Target, shikimate kinase from Suicoccus acidiformans: MVMMKNIVLIGLPGSGKSTLGKLLADELNCTYYDMDCVIEDNLNQSIISIFKDKGEAYFREIEYNVADKITKHNQASVIATGGGVVTMQKTMVVLKENGYTIFLNRPLNKIYADIETKNRPLLRDNIFRLESLYNQRIHLYREYADYIIDNNGEINNCLDKLIEVSNKILLANT

Starting design, a 64-residue minibinder: MTAEDELKRAVVEVAARRRADGYDDDALTYDLWEYLARYARRLGITDDEKIAEIIEEYPNAPPF

Structure prediction before any mutation:
């Protein structure tokens, strides 16, 4: 079991988990899972439908079940998580027992720039929501992270650091 | 019903569900904003400015 660890990406929405996760999995020639996609595929419905019909607590139970399943059925894989996965301790226990967590720390101003919006008044309120989310969650991301990688600049520079850390994790026995 | 009308309904219903669950000051979190944008694209809406406008203008509207 020591040799078959997953790489689990955590971080805010917009931190690059899905993009970098897919690129990383391609570079490492291993399976890529986007947990949100797996959830939607398993239930044949959108996450929004789950939220509106059953609420967040139910969604978090589904998220736990998917995390438990994909981490126990895997060869080494790259797993991109939803931004709120860190709010459920039991889900993080499963992910950390079966993998190494990497916090992709993308500064808020870079996330704002990535959204690329015309200067609209209503988008200022969304920026506030992201700041609130950051303040609520930053300690959880740092607490659960085995590694922290700053995604401060170009995505390729972050990918290079991510590949380096991941190779140390996955290839420790080679 | 148009794709935009479906998105408007989803925004209102998600926000209403959150308020019913006791999250009055968090009716629409950034996580939910991202999931709503994902849903909008699944509906075939390609204009990101329109998507953002709908998601931001309707979370406090009463259900239709």
């Amino acid at each position: 079991m020591v040799m078959m660890k997953n790489i689990v990406l955590i971080g805010l929405p917009g931190s690059g988990k899905s993009t970098l996760g897919k690129l990383l999995a391609d570079e490492l020639n291993c399976t890529y899972y986007d947990m949100d996609c797996v959830i939607e595929d398993n239930l044949n419905q959108s996450i929004i439908s789950i939220f509106k019909d059953k609420g967040e607590a139910y969604f978090r139970e589904i998220e736990y079940n998917v995390a438990d399943k994909i981490t126990k059925h895997n060869q080494a894989s790259v797993i991109a998580t939803g931004g709120g996965v860190v709010t459920m301790q039991k889900t993080m226990v499963v992910l950390k027992e079966n993998g190494y967590t990497i916090f992709l720390n993308r500064p808020l101003n870079k996330i704002y720039a990535d959204i690329e919006t015309k200067n609209r008044p209503l988008l200022r309120d969304n920026i506030f929501r992201l700041e609130s989310l950051y303040n609520q969650r930053i300690h959880l991301y740092r607490e659960y992270a085995d590694y922290i990688i700053d995604n401060n600049g170009e995505i390729n520079n972050c990918l290079d650091k991510l590949i380096e850390v991941s190779n140390k994790i996955l290839l420790a026995n080679t | 019903m148009t794709a935009e009308d479906e998105l408007k309904r989803a925004v209102v219903e998600v926000a209403a569900r959150r308020r019913a669950d006791g999250y009055d000051d968090d009716a629409l979190t950034y996580d939910l904003w991202e999931y709503l944008a994902r849903y909008a694209r699944r509906l075939g809406i390609t204009d990101d400015e329109k998507i953002a406008e709908i998601i931001e203008e309707y979370p406090n509207a009463p259900p239709f």

The site had two sides. On one, the target offered hydrophobic Ile47, Ile48 and Phe51, bordered by Lys52 and the acidic Asp36, Glu40 and Glu56. On the other lay Pro13 and the stretch from Arg120 to Arg137, rich in leucine and arginine. The binder's second helix spanned both, while its first lay against target Lys52. All structures and outcomes here are predictions, with no binding measurements behind them.

The first round introduced Arg18Gly/Ala52Leu. Binder Arg18 had formed a salt bridge with target Glu56, and Ala52 had grazed target Leu123. By the model, the variant was much less likely to bind, and the start remained the working design. Leu52 packed against that leucine, but the salt bridge disappeared, and glycine may also have loosened the first helix.

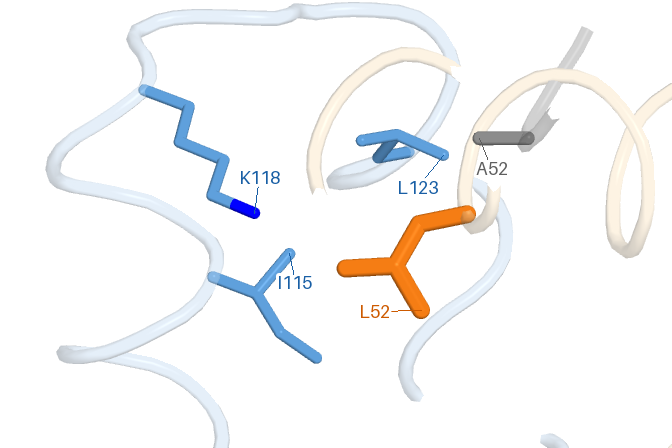
Ala52Leu near target Ile115, Lys118 and Leu123, with the old side chain gray, the new one orange and target residues blue. Each close-up shows one of several predicted models, with close polar atoms joined by dashes; a bond that most other predictions lack is treated as absent in the text.

Val14Asp/Leu32Arg changed a valine resting on target Ile48 and Lys52 and a leucine resting on target Phe51. Predicted binding became less likely, so neither was kept. Arg32 reached target Glu56, but Asp14 lost the packing on Lys52. Placing charges against a hydrophobic patch probably cost more than the new salt bridge returned.

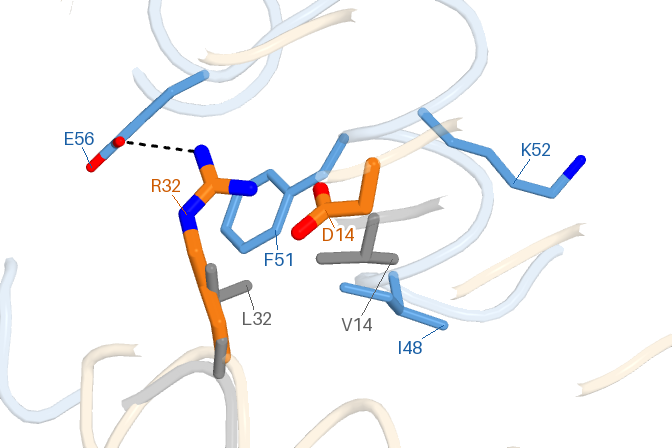
Val14Asp/Leu32Arg with target Ile48, Phe51, Lys52 and Glu56.

Next came Ala10Arg/Arg17Asp/Leu36Phe. Binder Ala10 had brushed target Ile48, Leu36 had packed on it, and Arg17 had hydrogen-bonded to the backbone of target Asp53 and Lys54. The model judged this discarded variant far less likely to bind and could not place it reliably. Aspartate cannot donate arginine's hydrogen bonds, which is one plausible cause.

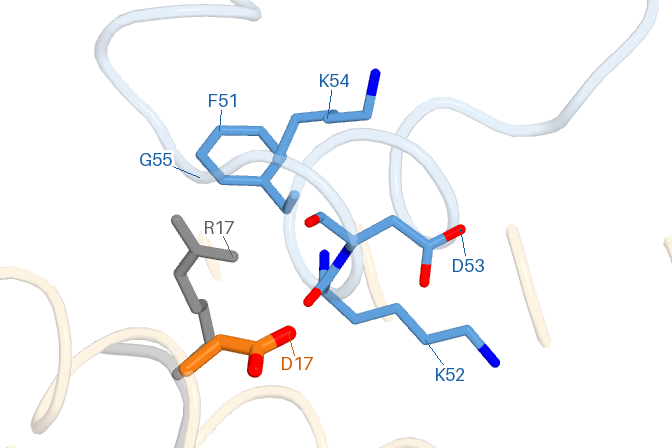
Arg17Asp overlaid on the earlier pose, beside target Phe51 through Gly55.

Asp31Ala/Tyr39Leu replaced an aspartate paired with target Arg60 and Arg137 and a tyrosine lying on target Ser46 and Ile48. The computed chance of binding fell sharply, and both were dropped. No dependable pose emerged, perhaps because alanine left those arginines without a partner.

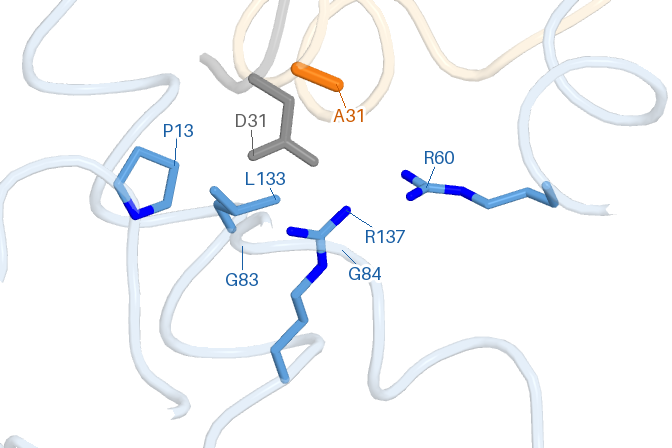
Asp31Ala overlaid on the earlier pose, near target Arg60 and Arg137.

In Tyr30Phe/Tyr35Gln/Glu49Arg, only the tyrosines had steady contacts to begin with: Tyr30 with target Pro13, Asn126, Arg129, Leu130 and Leu133, and Tyr35 with target Asp36, Ile47, Ile48, Phe51 and Phe59. The variant was less likely to bind, by the model, and was set aside. Phe30 lost target Asn126 and Arg129, while Gln35 kept the hydrogen bond to Asp36 but lost both phenylalanines. Each replacement seemed to do only part of a tyrosine's job.

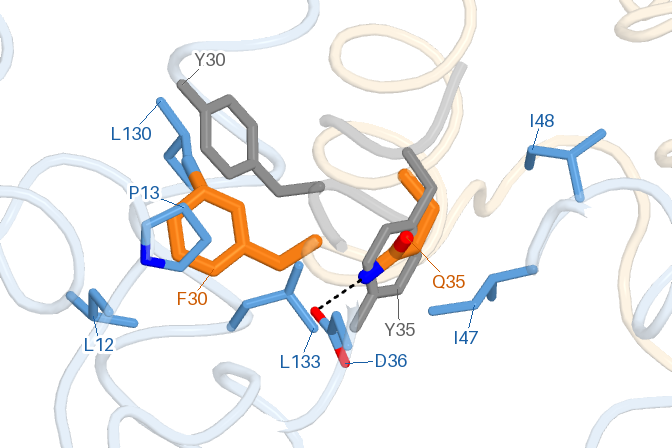
Tyr30Phe/Tyr35Gln among target Pro13, Asp36, Ile47, Ile48, Leu130 and Leu133.

Thr29Tyr/Arg38Asn/Glu49Trp followed. Binder Thr29 had grazed target Arg129, Arg38 had paired with target Glu40, and Glu49 had no steady partner. Binding was predicted to be far less likely, and the working design stood. Trp49 gained packing on target Asn119, Pro121 and Arg124, which apparently could not offset losses that included the Glu40 salt bridge and the hydrogen bond from binder Leu28's backbone to target Arg129.

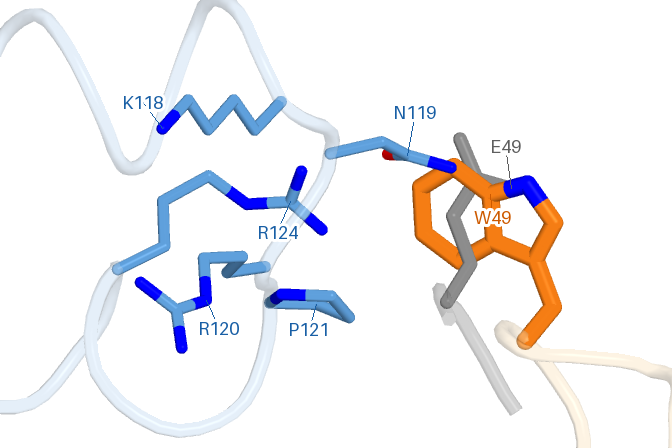
Glu49Trp beside target Asn119, Pro121 and Arg124.

Of the positions in Tyr23His/Trp33Ile/Asp48Glu, only Trp33 had steadily touched the target, at Asn126. This variant was more likely to bind, by the model, and became the working design. Ile33 packed on target Leu122, Asn126 and Arg129, while binder Glu48 and Ala52 reached target Pro121. A smaller side chain at 33 may have let the third helix settle closer, although the mutations were not separated.

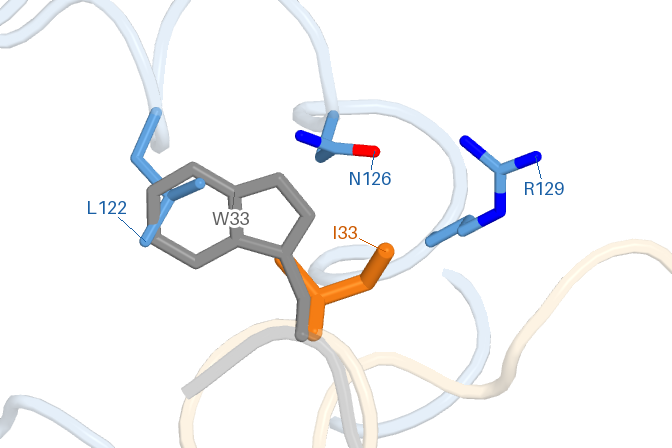
Trp33Ile with target Leu122, Asn126 and Arg129.

Val14Asp/Leu28Met revisited the valine on target Ile48 and Lys52, along with the leucine whose backbone bonded to target Arg129. The model rated binding much less likely, and neither was retained. The pose was uncertain, but this second setback with Asp14 suggested that a carboxylate suited that hydrophobic spot poorly.

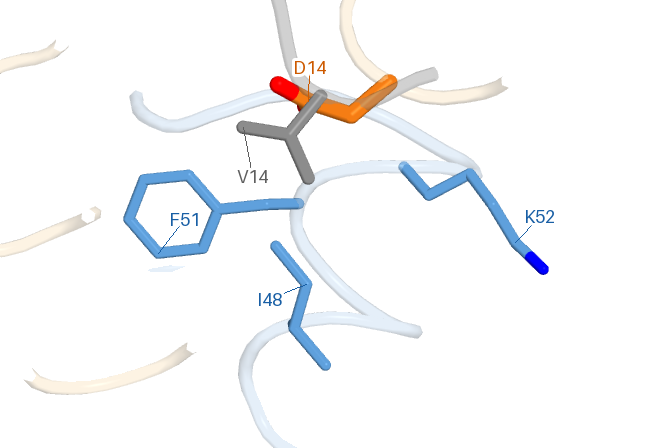
Val14Asp near target Ile48, Phe51 and Lys52.

The next round tried Tyr39Trp/Arg42Ala/Glu56Ile. Binder Tyr39 had covered target Ser46 and Ile48, Arg42 had paired with target Glu40, and binder Glu56 had skimmed target Asp125. The variant came out less likely to bind in the prediction and went no further. Ile56 packed on Asp125, but Trp39 lost Ile48 and Ala42 lost the salt bridge; either loss could have been responsible.

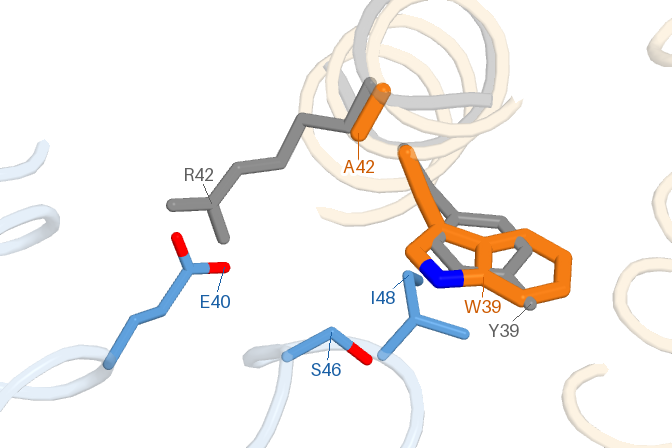
Tyr39Trp/Arg42Ala with target Glu40, Ser46 and Ile48.

Leu32Ala/Arg42Val/Ala52Met altered the binder's contacts with target Phe51, Glu40 and the Pro121–Leu122 pair, respectively. The modelled likelihood of binding declined, so these were left behind. The binder shifted, Met52 moved onto target Leu123, and binder Ile33 came away from target Leu122 and Asn126. Methionine may have wedged the surfaces apart, while valine could not pair with Glu40.

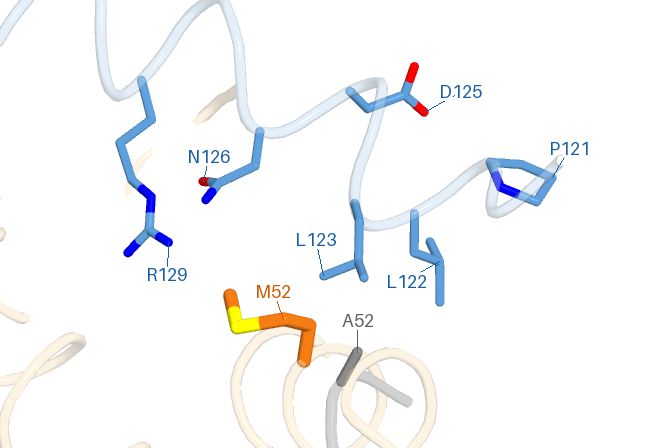
Ala52Met near target Pro121, Leu122, Leu123 and Asn126.

Thr29Ser/Asp31Ser/Tyr39Leu involved the light touch on target Arg129, the salt bridges to target Arg60 and Arg137, and the packing on target Ser46 and Ile48. Far less likely to bind by the model, it was rejected. As with Asp31Ala/Tyr39Leu, no trustworthy pose remained; since both variants carried Leu39, the missing charge could not be blamed alone.

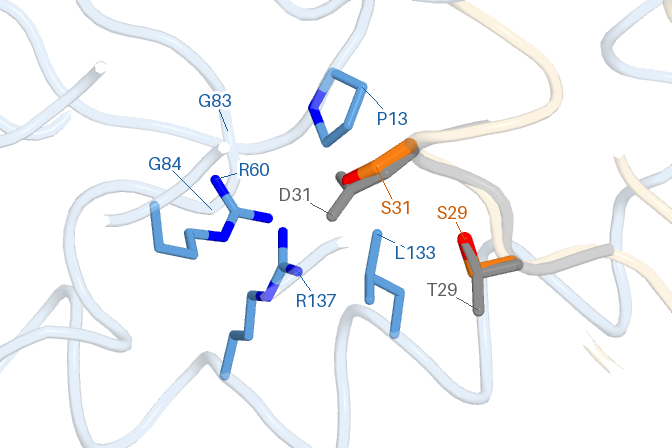
Asp31Ser/Thr29Ser overlaid on the earlier pose, with target Pro13, Arg60 and Arg137.

Then came Tyr30Arg/Ile33Val/Glu56Tyr. Binder Tyr30 and Ile33 had shared target Asn126 and Arg129, while binder Glu56 had only brushed target Asp125. Predicted binding became much less likely, and nothing was carried forward. The model found no convincing placement, possibly because Arg30 brought positive charge beside target Arg129 where an aromatic ring had fitted.

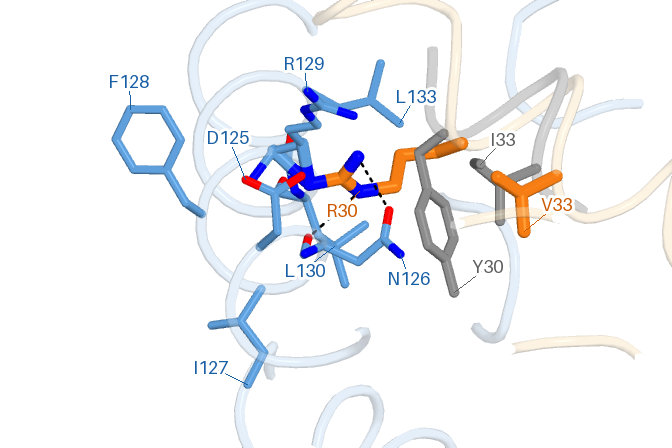
Tyr30Arg/Ile33Val near target Asn126, Arg129, Leu130 and Leu133.

Leu28Met/Asp31Ala/Glu48His changed residues that had met target Arg129, the Arg60–Arg137 pair and, lightly, Pro121. The model again put binding as far less likely, leaving the working design unchanged. The pose was unresolved even with binder Tyr39 intact, strengthening the case for an acid at 31, though Met28 had also featured in an earlier setback.

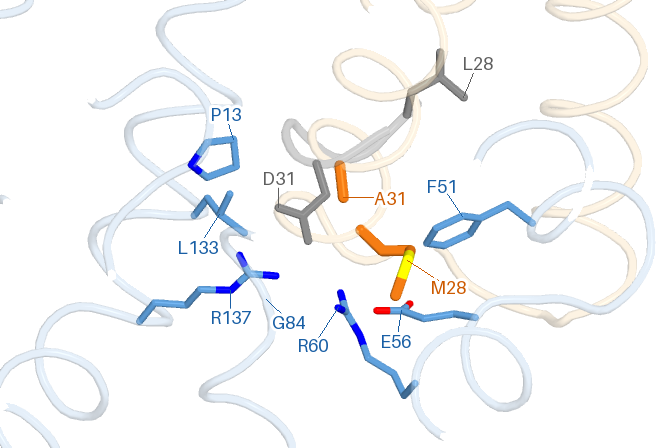
Asp31Ala/Leu28Met overlaid on the earlier pose, near target Phe51, Arg60 and Arg137.

Tyr30Ser/Arg42Tyr/Glu48Ala replaced the ring between target Pro13 and Leu130, an arginine paired with target Glu40, and the glutamate grazing target Pro121. This combination was also computed to be much less likely to bind and was dropped. Ser30 only skimmed target Arg129, Leu130 and Leu133, and Tyr42 found no steady partner. Serine was probably too small to fill the tyrosine's space.

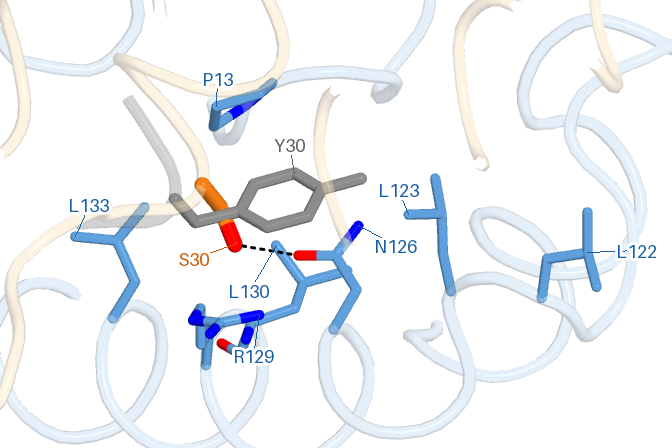
Tyr30Ser among target Pro13, Asn126, Arg129, Leu130 and Leu133.

In Asp31Glu/Glu56Lys/Pro59Glu, the aspartate had bridged target Arg60 and Arg137, the glutamate had skimmed target Asp125, and the proline had no steady contact. By the model, binding became more likely, and this took over as the working design. Glu31 kept both salt bridges and hydrogen-bonded to the backbone of target Gly84, though it approached target Glu56. Binder Glu59 paired with target Arg129, and Lys56 put an opposite charge near Asp125. Better charge matching was the likely benefit, perhaps helped by removing a helical proline.

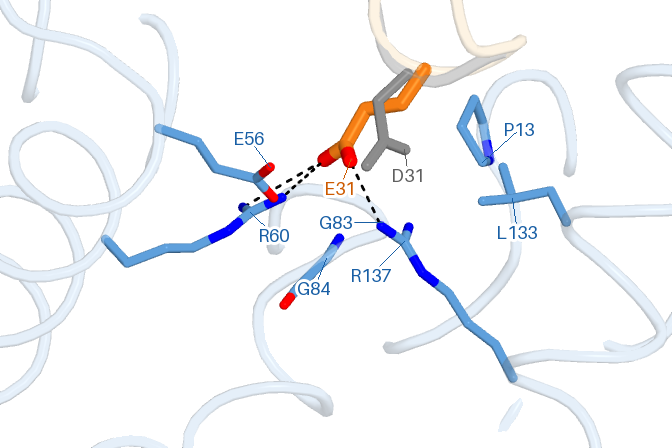
Asp31Glu with target Glu56, Arg60, Gly84 and Arg137.

Glu49Leu/Ile51Met changed a glutamate that by now lay on target Pro121 and paired with target Arg124, and an isoleucine grazing target Leu122. The variant was about as likely to bind, by the model, and was not adopted. Leu49 kept Pro121 and Met51 packed on Leu122, so added packing may have balanced the lost salt bridge.

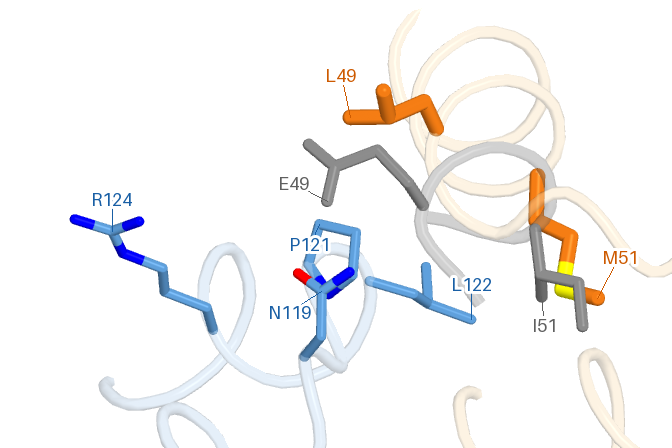
Glu49Leu/Ile51Met beside target Pro121, Leu122 and Arg124.

Glu31Asp/Leu36Phe shortened the acid that met target Arg60, Arg137 and Gly84, and enlarged the residue on target Ile48. The model found it more likely to bind, making it the new working design. Asp31 kept only the Arg137 salt bridge but no longer crowded target Glu56. Phe36 stayed on Ile48, and binder Asp26 gained a hydrogen bond to target Gln136. Less repulsion or fuller packing may have helped, but the contacts did not settle which.

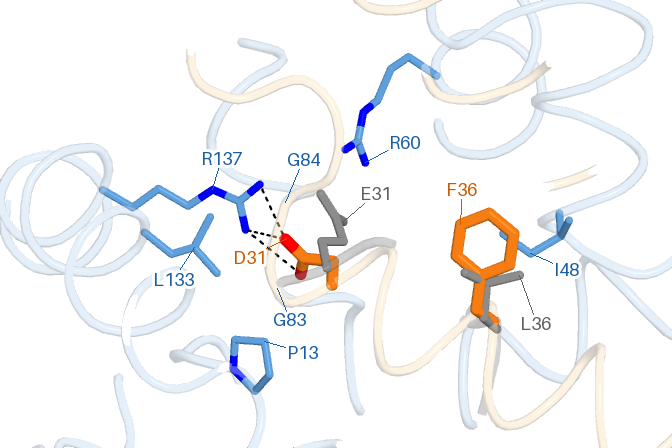
Glu31Asp/Leu36Phe with target Ile48, Arg60, Gly84 and Arg137.

Arg18His/Ile33Leu/Tyr39Arg altered the salt bridge to target Glu56, the packing on target Leu122, Asn126 and Arg129, and the ring on target Ile48. The predicted chance of binding dropped steeply, and the mutations were discarded. Leu33 kept the same partners, so the likelier causes were His18, which only brushed Glu56, and Arg39, which left Ile48 for target Ser46.

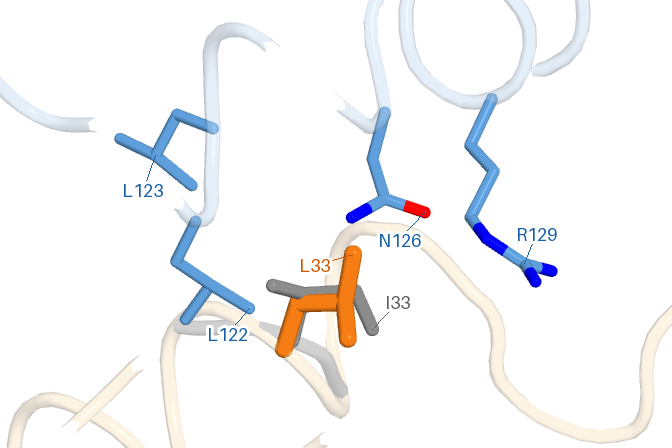
Ile33Leu with target Leu122, Leu123, Asn126 and Arg129.

The best design overall came from the Glu31Asp/Leu36Phe round and carried Tyr23His/Trp33Ile/Leu36Phe/Asp48Glu/Glu56Lys/Pro59Glu relative to the start. By the model, it was far more likely to bind than the starting design, with a confidently predicted interface.

Final design: MTAEDELKRAVVEVAARRRADGHDDDALTYDLIEYFARYARRLGITDEEKIAEIIKEYENAPPF

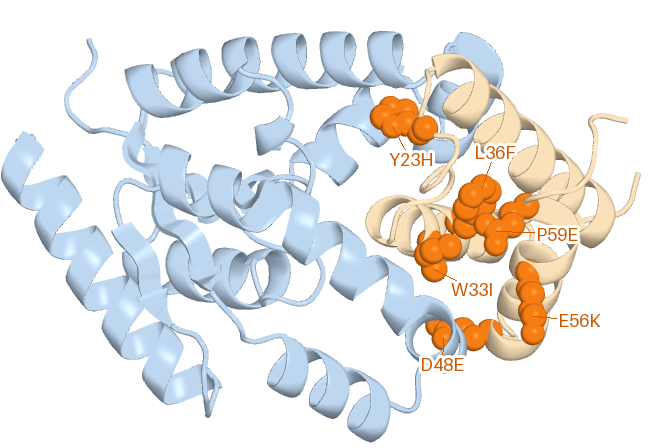
The final complex, with the target pale blue, the binder pale orange and side chains differing from the start shown as orange spheres.

No mutation was tested alone, so preferences at single positions remain inferences. The predictions favored an interface carried by the binder's second helix: Tyr30 between target Pro13 and Leu130, an acid at 31 facing target Arg137, and Ile33 against target Leu122 and Asn126. Target Ile47, Ile48 and Phe51 were best covered by hydrophobic or aromatic side chains, namely binder Val14, Leu32, Tyr35, Phe36 and Tyr39.

Around that core, the model favored matched charges and hydrogen bonds: binder Arg18 for target Glu56, Arg38 and Arg42 for target Glu40, Arg17 for the backbone around target Asp53, and Glu48 and Glu59 for target Arg120 and Arg129. The changes to avoid, on these predictions, were putting charge on the hydrophobic patch, neutralizing position 31, replacing the interface tyrosines, enlarging Ala52, and giving up the arginines' salt bridges for extra packing at the rim.